Editing a minibinder against a VOC domain-containing protein

The target, a VOC domain-containing protein from Actinomycetes: MKVLATLARLYVDDLDRALPALRDLTGREVGKRFGYGDVEVAGIGGFLLVAGTEEALAPFRDVQSTVLVDDLDGLRALLDARGGEIVSGPNRVPTGRNAVVRHPGGVVIEYVEHTA

The starting design, a 93-residue minibinder: DSKLAGKKNAPPEEQLKAIDQMAAILKEYEAFQAKIKALIKENGGKAEELKAILDDFADKMYERFSEIAIKAFGGNPHMFKTYWIIFLYMVMQ

Predicted starting complex, target first:
């Protein structure tokens, strides 16, 4: 299992308020902003910003990062060796599968499989 | 406004078709992105113009992608959010 990307999630109330500091920090521009109901998402410099009201963010907020992998099957070996549990999935998505994992120490990650 | 308020998921057969349609859109975007990146490599002085063309194409692909996802998965915000993350990741490449 290879990690293709790691996206740190930032839960914010408003993208326009949050982005200026991240532009300065990363030296990057926002590529795209996408809306979903009362939530808007954007990527910048390895950050995944999720913007909305506290109520809109509540279903998503417990996930601390998103990690893209080439083969989700490698999670079983990791969990057997180090502990943790799959708390959601695996489910089919357009690029493969996704799963949410609670690792030891309170670490919660969404894994998204991306098979080229 | 919230396009997902009161929405329901499509039947499972339609959900599977939607996943395949969204996967096809991602492949189409990836192919165009690769072509644009090759053109930038050949024509570095036109990089900003070519990036703008790719950006406009991403907008059109997002419209198609989101329409399919809302129709099939409008009642499941977790699945819909994952689809947006996948599309965003492809655009960021």
């Amino acid at each position: 299992m290879k990690v293709l990307a790691t996206l740190a999630r930032l839960y914010v109330d408003d993208l326009d308020r949050a982005l200026p500091a991240l532009r300065d920090l990363t030296g990057r521009e926002v590529g795209k902003r996408f809306g979903y109901g009362d939530v808007e998402v954007a990527g910048i410099g390895g950050f995944l910003l999720v913007a909305g009201t506290e109520e809109a963010l509540a279903p998503f907020r417990d996930v601390q990062s998103t990690v893209l992998v080439d083969d989700l099957d490698g999670l079983r070996a990791l969990l057997d060796a180090r502990g943790g549990e799959i708390v959601s999935g695996p489910n089919r998505v357009p690029t493969g599968r996704n799963a949410v994992v609670r690792h030891p120490g309170g670490v919660v990650i969404e894994y998204v499989e991306h098979t080229a | 406004d919230s396009k997902l308020a009161g929405k329901k998921n499509a039947p499972p057969e339609e959900q599977l078709k939607a996943i395949d349609q969204m996967a096809a859109i991602l492949k189409e975007y990836e192919a165009f992105q690769a072509k644009i990146k090759a053109l930038i490599k050949e024509n570095g002085g036109k990089a900003e113009e070519l990036k703008a063309i790719l950006d406009d194409f991403a907008d059109k692909m997002y419209e198609r992608f989101s329409e399919i996802a809302i129709k099939a998965f409008g009642g499941n915000p977790h699945m819909f959010k994952t689809y947006w993350i996948i599309f965003l990741y492809m655009v960021m490449q």

The site consists of target strands and their bordering loops. The binder's third helix lies across the strands, its first helix meets the target loop carrying R92, V93 and P94, and its second runs past target K32 and F34. All structures and outcomes here are computed, and no binding has been measured. Each step edits the working design, meaning the best one so far.

Does binding rise after L16D+F80L?

Prediction: Yes, it rises. On helix 1, binder L16 only grazes target R92, whereas D16 forms a salt bridge and a backbone hydrogen bond with it. On helix 3, L80 rests against target Y36 as F80 does. The new charge pair is the likelier cause, though neither edit is tested alone. Both enter the working design.

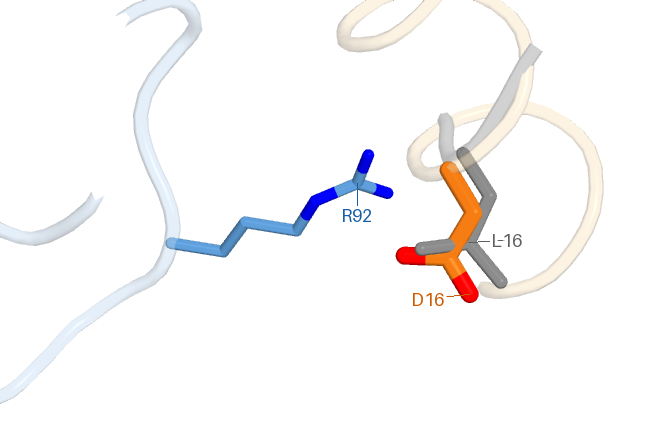
L16D beside target R92, with the old side chain in gray, the new one in orange and target residues in blue. Throughout, dashed lines are the polar contacts of just the one model drawn; the text follows the consensus of the predictions, so the two can differ.

Would the M22W+A58I variant bind better or worse than the working design?

Prediction: Worse. Binder position 22 on helix 1 still touches target P94. On helix 2, I58 reaches target F34 as well as K32, while binder V91 loses its contact with K32. Either larger side chain may crowd its neighbors, and neither is kept.

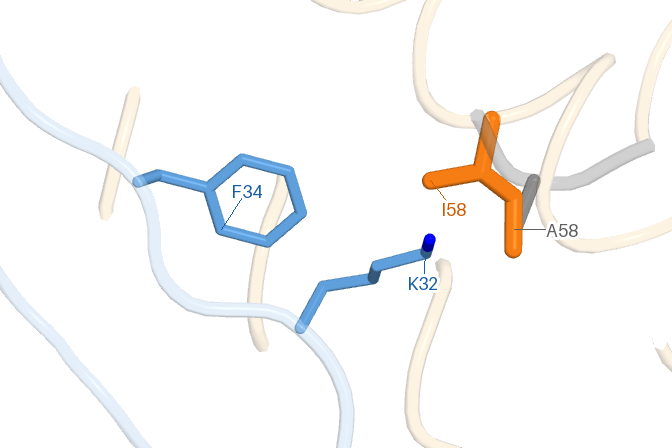
A58I with target K32 and F34.

What happens to binding when I70N+Y89F is introduced?

Prediction: Binding decreases. Binder position 70 on helix 2 has no stable target contact in either form. Without its hydroxyl, position 89 on helix 3 keeps target L68 but trades A5 for L7. That shift could be costly, or asparagine could destabilize helix 2. The pair is dropped.

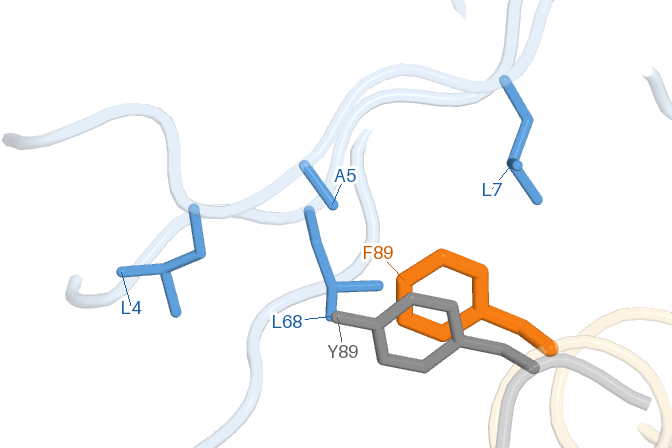
Y89F among target L4, A5, L7 and L68.

Is binding preserved, improved or reduced following L4F+T82Q?

Prediction: Reduced. Binder T82 on helix 3 touches target N98 and hydrogen bonds to E110. The longer Q82 bonds instead to target R9 and the backbone of P59 and F60. Binder loop position 4 loses target Y36, and the binder as a whole sits differently. The new bonds apparently do not compensate, and both edits are discarded.

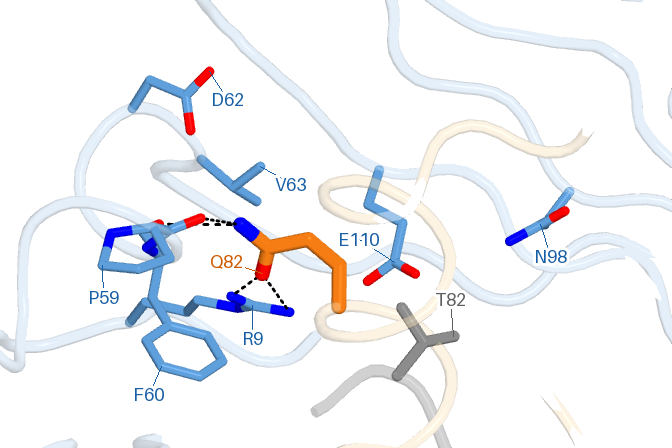
T82Q with target R9, P59, F60, N98 and E110.

Would K81L leave the binder holding the target any differently?

Prediction: Yes, far more strongly. Binder K81 on helix 3 forms a salt bridge with target E110, but also lies near positively charged R9 and against nonpolar F60. Leucine keeps the F60 contact, while binder P77 gains F60 and Y89 gains target H114. Removing a charge from these partly repulsive, partly greasy surroundings probably outweighs the lost salt bridge. K81L is carried forward.

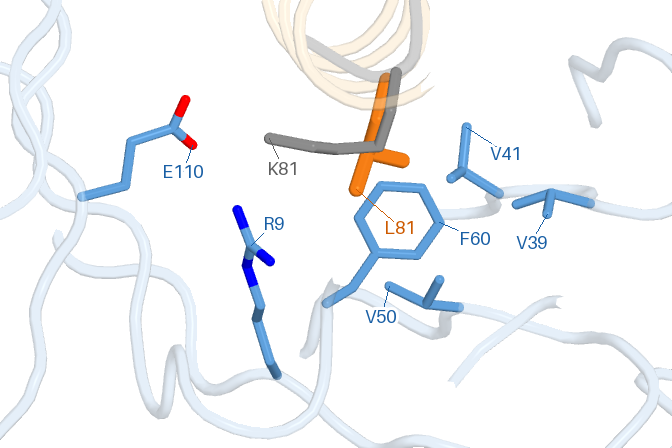
K81L with target R9, V50, F60 and E110.

Does H78Q+W84Y leave binding increased, decreased or unchanged?

Prediction: Essentially unchanged. On helix 3, binder Q78 keeps target F60 but lets go of P59, and Y84 keeps target Y36 without the tryptophan's contacts to G35 and V41. Binder T82 gains packing against target E110. The lost contacts seem either dispensable or offset. The working design stays as it is.

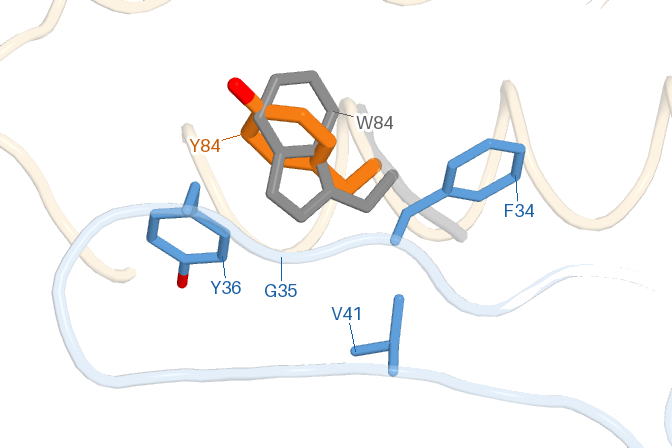
W84Y with target F34, G35, Y36 and V41.

Does binding rise after S2A?

Prediction: No, it stays flat. Position 2, in the binder's opening loop, makes no lasting target contact as serine or alanine, which may be why the hydroxyl matters little. Binder I70 loses a contact with target Y36 at no evident cost. The edit is not kept.

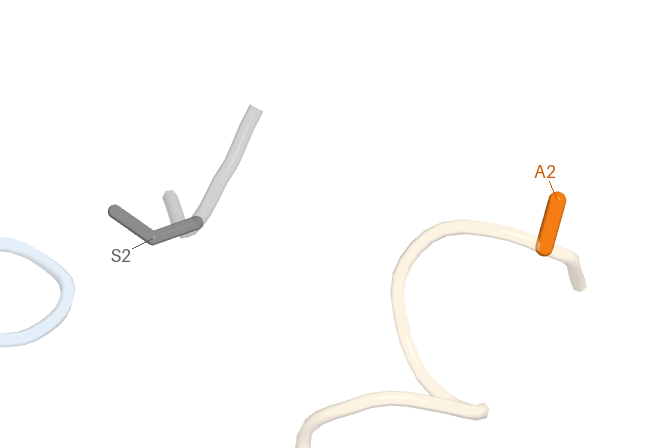
S2A, with the old binder laid onto the new pose and no target residue near enough to draw.

Would the M22Q+D55E variant bind better or worse?

Prediction: Worse. Binder Q22 still meets target P94, but offers its ring a more polar partner. On helix 2, E55 keeps the charge of D55 yet loses the salt bridge to target K32, suggesting that length matters. Binder Y62 also loses its hydrogen bond to the backbone of target G35. Either edit could be responsible, and both are dropped.

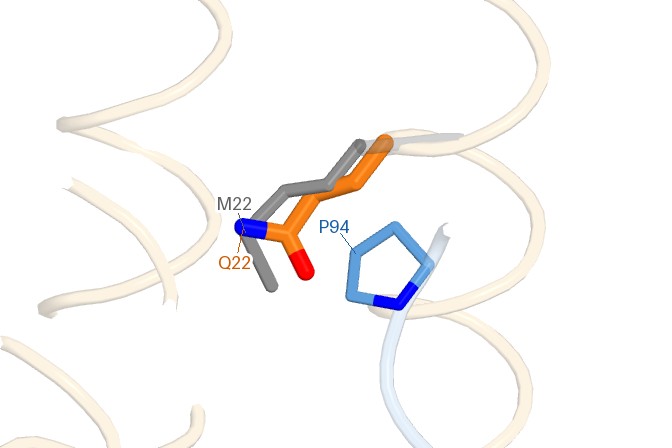
M22Q beside target P94.

What happens to binding with D16E+H78Q?

Prediction: Binding stays put. Binder E16 retains both the salt bridge and the backbone hydrogen bond to target R92, so either acid seems to serve here. Binder Q78 stays against target F60 and exchanges packing against P59 for a hydrogen bond to its backbone. Neither edit is adopted.

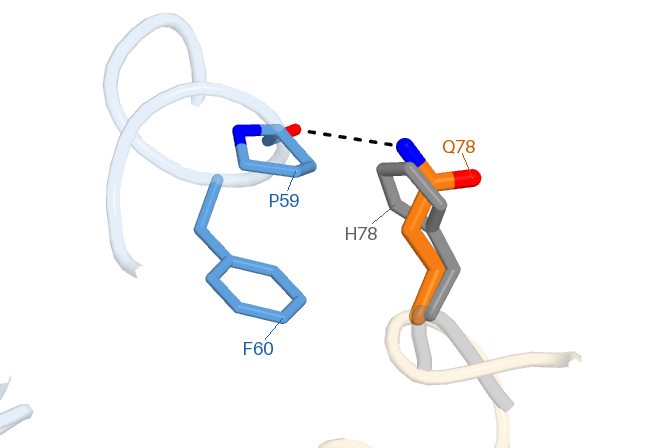
H78Q with target P59 and F60.

Is binding preserved, improved or reduced following S2L+I86F?

Prediction: Greatly reduced. Binder L2 merely brushes target G37. On helix 3, I86 nestles against target V93 and V112, whereas F86 leaves V93 and adds L68, T95 and H114. Binder Y89 loses target H114, and binder A58 and V91 lose target K32. The ring probably wedges the helix out of its fit, although it is not tested alone. Both edits are discarded.

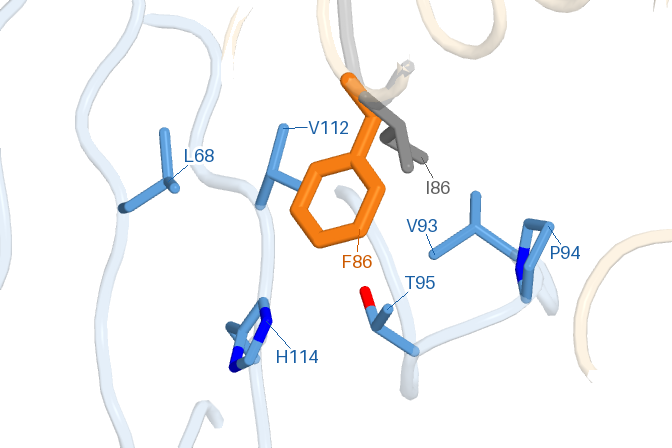
I86F among target L68, V93, T95, V112 and H114.

Would K3S+H78R make the design bind any differently?

Prediction: No, essentially no differently. Binder loop position 3 loses a faint touch on target G37. Binder R78 keeps target F60, hydrogen bonds to the P59 backbone and adds a salt bridge to D62. These contacts do not explain the lack of gain, and the working design is unchanged.

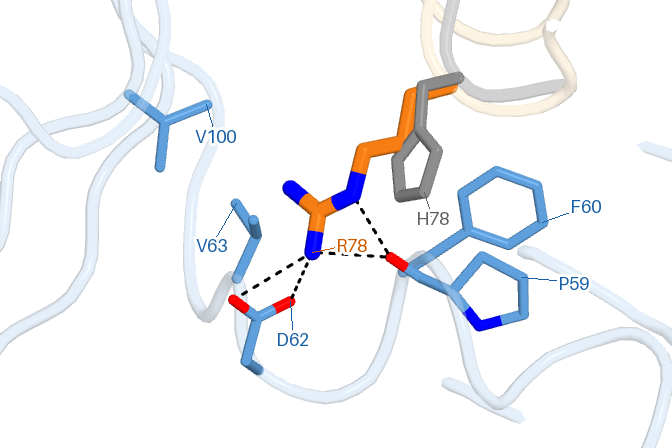
H78R with target P59, F60 and D62.

Is binding increased, decreased or unchanged by Y83F+W84V?

Prediction: Increased. On helix 3, binder F83 covers target V93 and P94 as the tyrosine does. The smaller V84 keeps target Y36 and trades G35 and V41 for F34. Binder Y62 now presses against target G35, and binder P77 and H78 gain hydrogen bonds involving backbone with target Y36 and P59, respectively. Less bulk may let the helix settle better, but credit belongs to the pair. Both are carried forward.

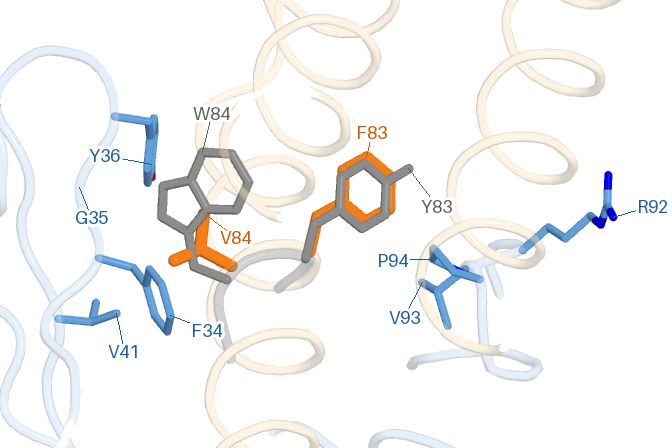
Y83F+W84V with target F34, G35, Y36, V41, V93 and P94.

Does binding rise after I19D+M79Y?

Prediction: No, it falls. Binder I19 on helix 1 spans target R92, V93 and P94. D19 gains a salt bridge to R92 but gives up the other two, and binder D16 loses its backbone hydrogen bond to R92. Position 79 on helix 3 touches target N91 either way. Nonpolar cover here is probably worth more than another acid, though the tyrosine may contribute to the loss. Neither edit is kept.

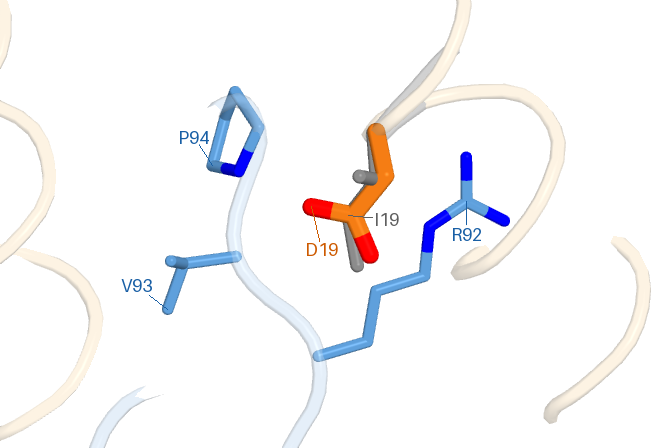
I19D with target R92, V93 and P94.

Would the F83H variant bind better or worse?

Prediction: Neither; about the same. Binder H83 holds target P94 but not V93, and binder P77 loses its hydrogen bond to target Y36 while gaining contact with P59. A more polar ring seems tolerable here, but F83 remains.

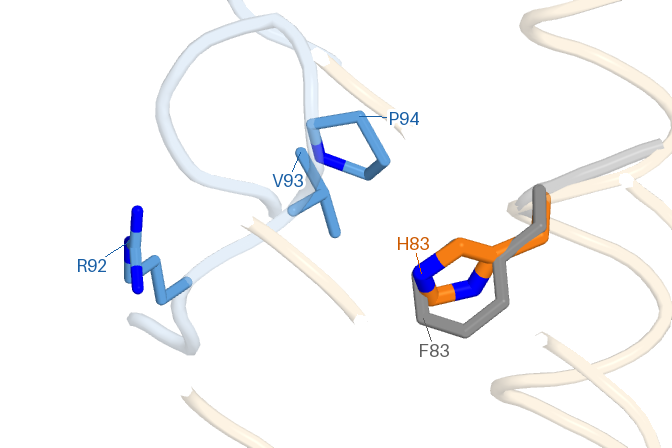
F83H with target R92, V93 and P94.

What happens to binding when K3S is introduced alone?

Prediction: Binding holds steady. Only the glancing contact between binder K3 and target G37 disappears, suggesting that this loop side chain contributes little. The edit is left out.

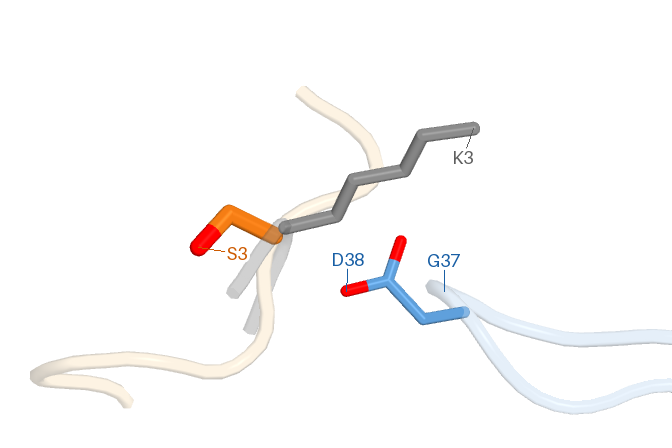
K3S near target G37 and D38.

Is binding preserved, improved or reduced following V91Q?

Prediction: Preserved. Near the end of helix 3, binder Q91 keeps the valine's contacts with target K32 and F34 and adds a hydrogen bond to the K32 backbone. That bond may only repay the cost of taking the amide out of water. V91 stays.

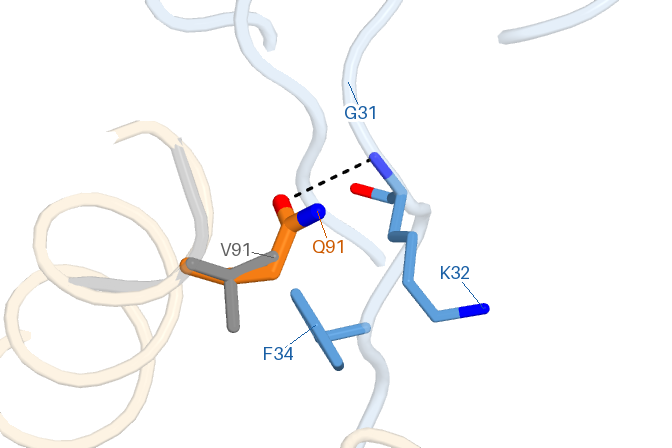
V91Q with target G31, K32 and F34.

Would L4S+A58E make the design bind any differently?

Prediction: No, much the same. Binder S4 gives up the leucine's contacts with target Y36 and G37, while E58 replaces a simple touch on target K32 with a salt bridge. Binder L88 loses target V41, and V91 loses target K32. Gains and losses may cancel, or all may be small. Neither edit is adopted.

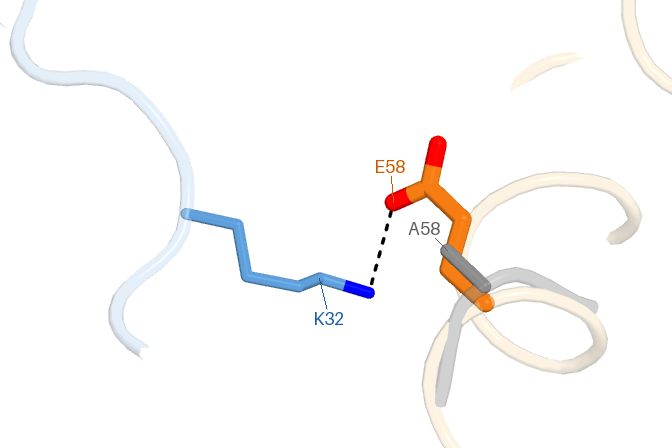
A58E beside target K32.

The best design overall carries L16D+F80L+K81L+Y83F+W84V. It is predicted to bind far better than the start, with a confidently modelled interface.

Its sequence: DSKLAGKKNAPPEEQDKAIDQMAAILKEYEAFQAKIKALIKENGGKAEELKAILDDFADKMYERFSEIAIKAFGGNPHMLLTFVIIFLYMVMQ

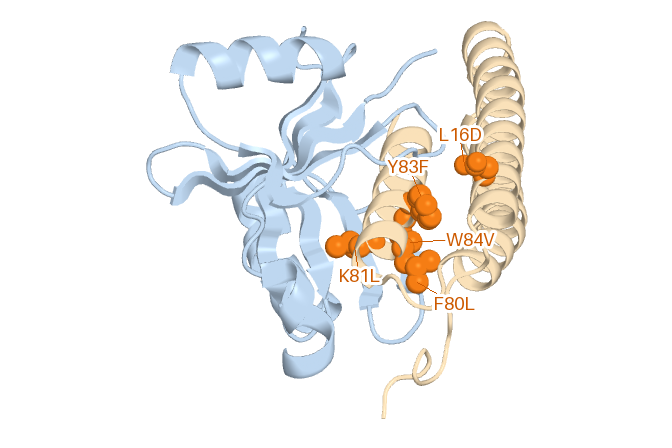
The final complex, with the target in pale blue, the binder in pale orange and side chains that differ from the start as orange spheres.

What does this target want from a binder? The predictions favor a mostly nonpolar third helix with moderately sized side chains. The clearest preference is leucine over lysine at binder position 81, beside target F60 and R9. With support only from paired edits, they also favor T82 hydrogen bonding to target N98 and E110, a ring at 83 over target P94, a compact V84 against target F34 and Y36, I86 against target V93 and V112, and Y89 by target A5 and L68.

On the flanks, the favored design surrounds target R92 with acids at binder 16 and 20, covers target P94 with nonpolar I19 and M22, and pairs target K32 with D55 and D59. Binder positions 3, 78 and 91 tolerate the substitutions tried. The predictions argue against lysine at 81 and, less certainly, against a bulky ring at 86, longer side chains at 55 and 82, and polar replacements at 19 and 22. An extra salt bridge or hydrogen bond is no assurance of stronger predicted binding, especially when existing packing is lost to make it.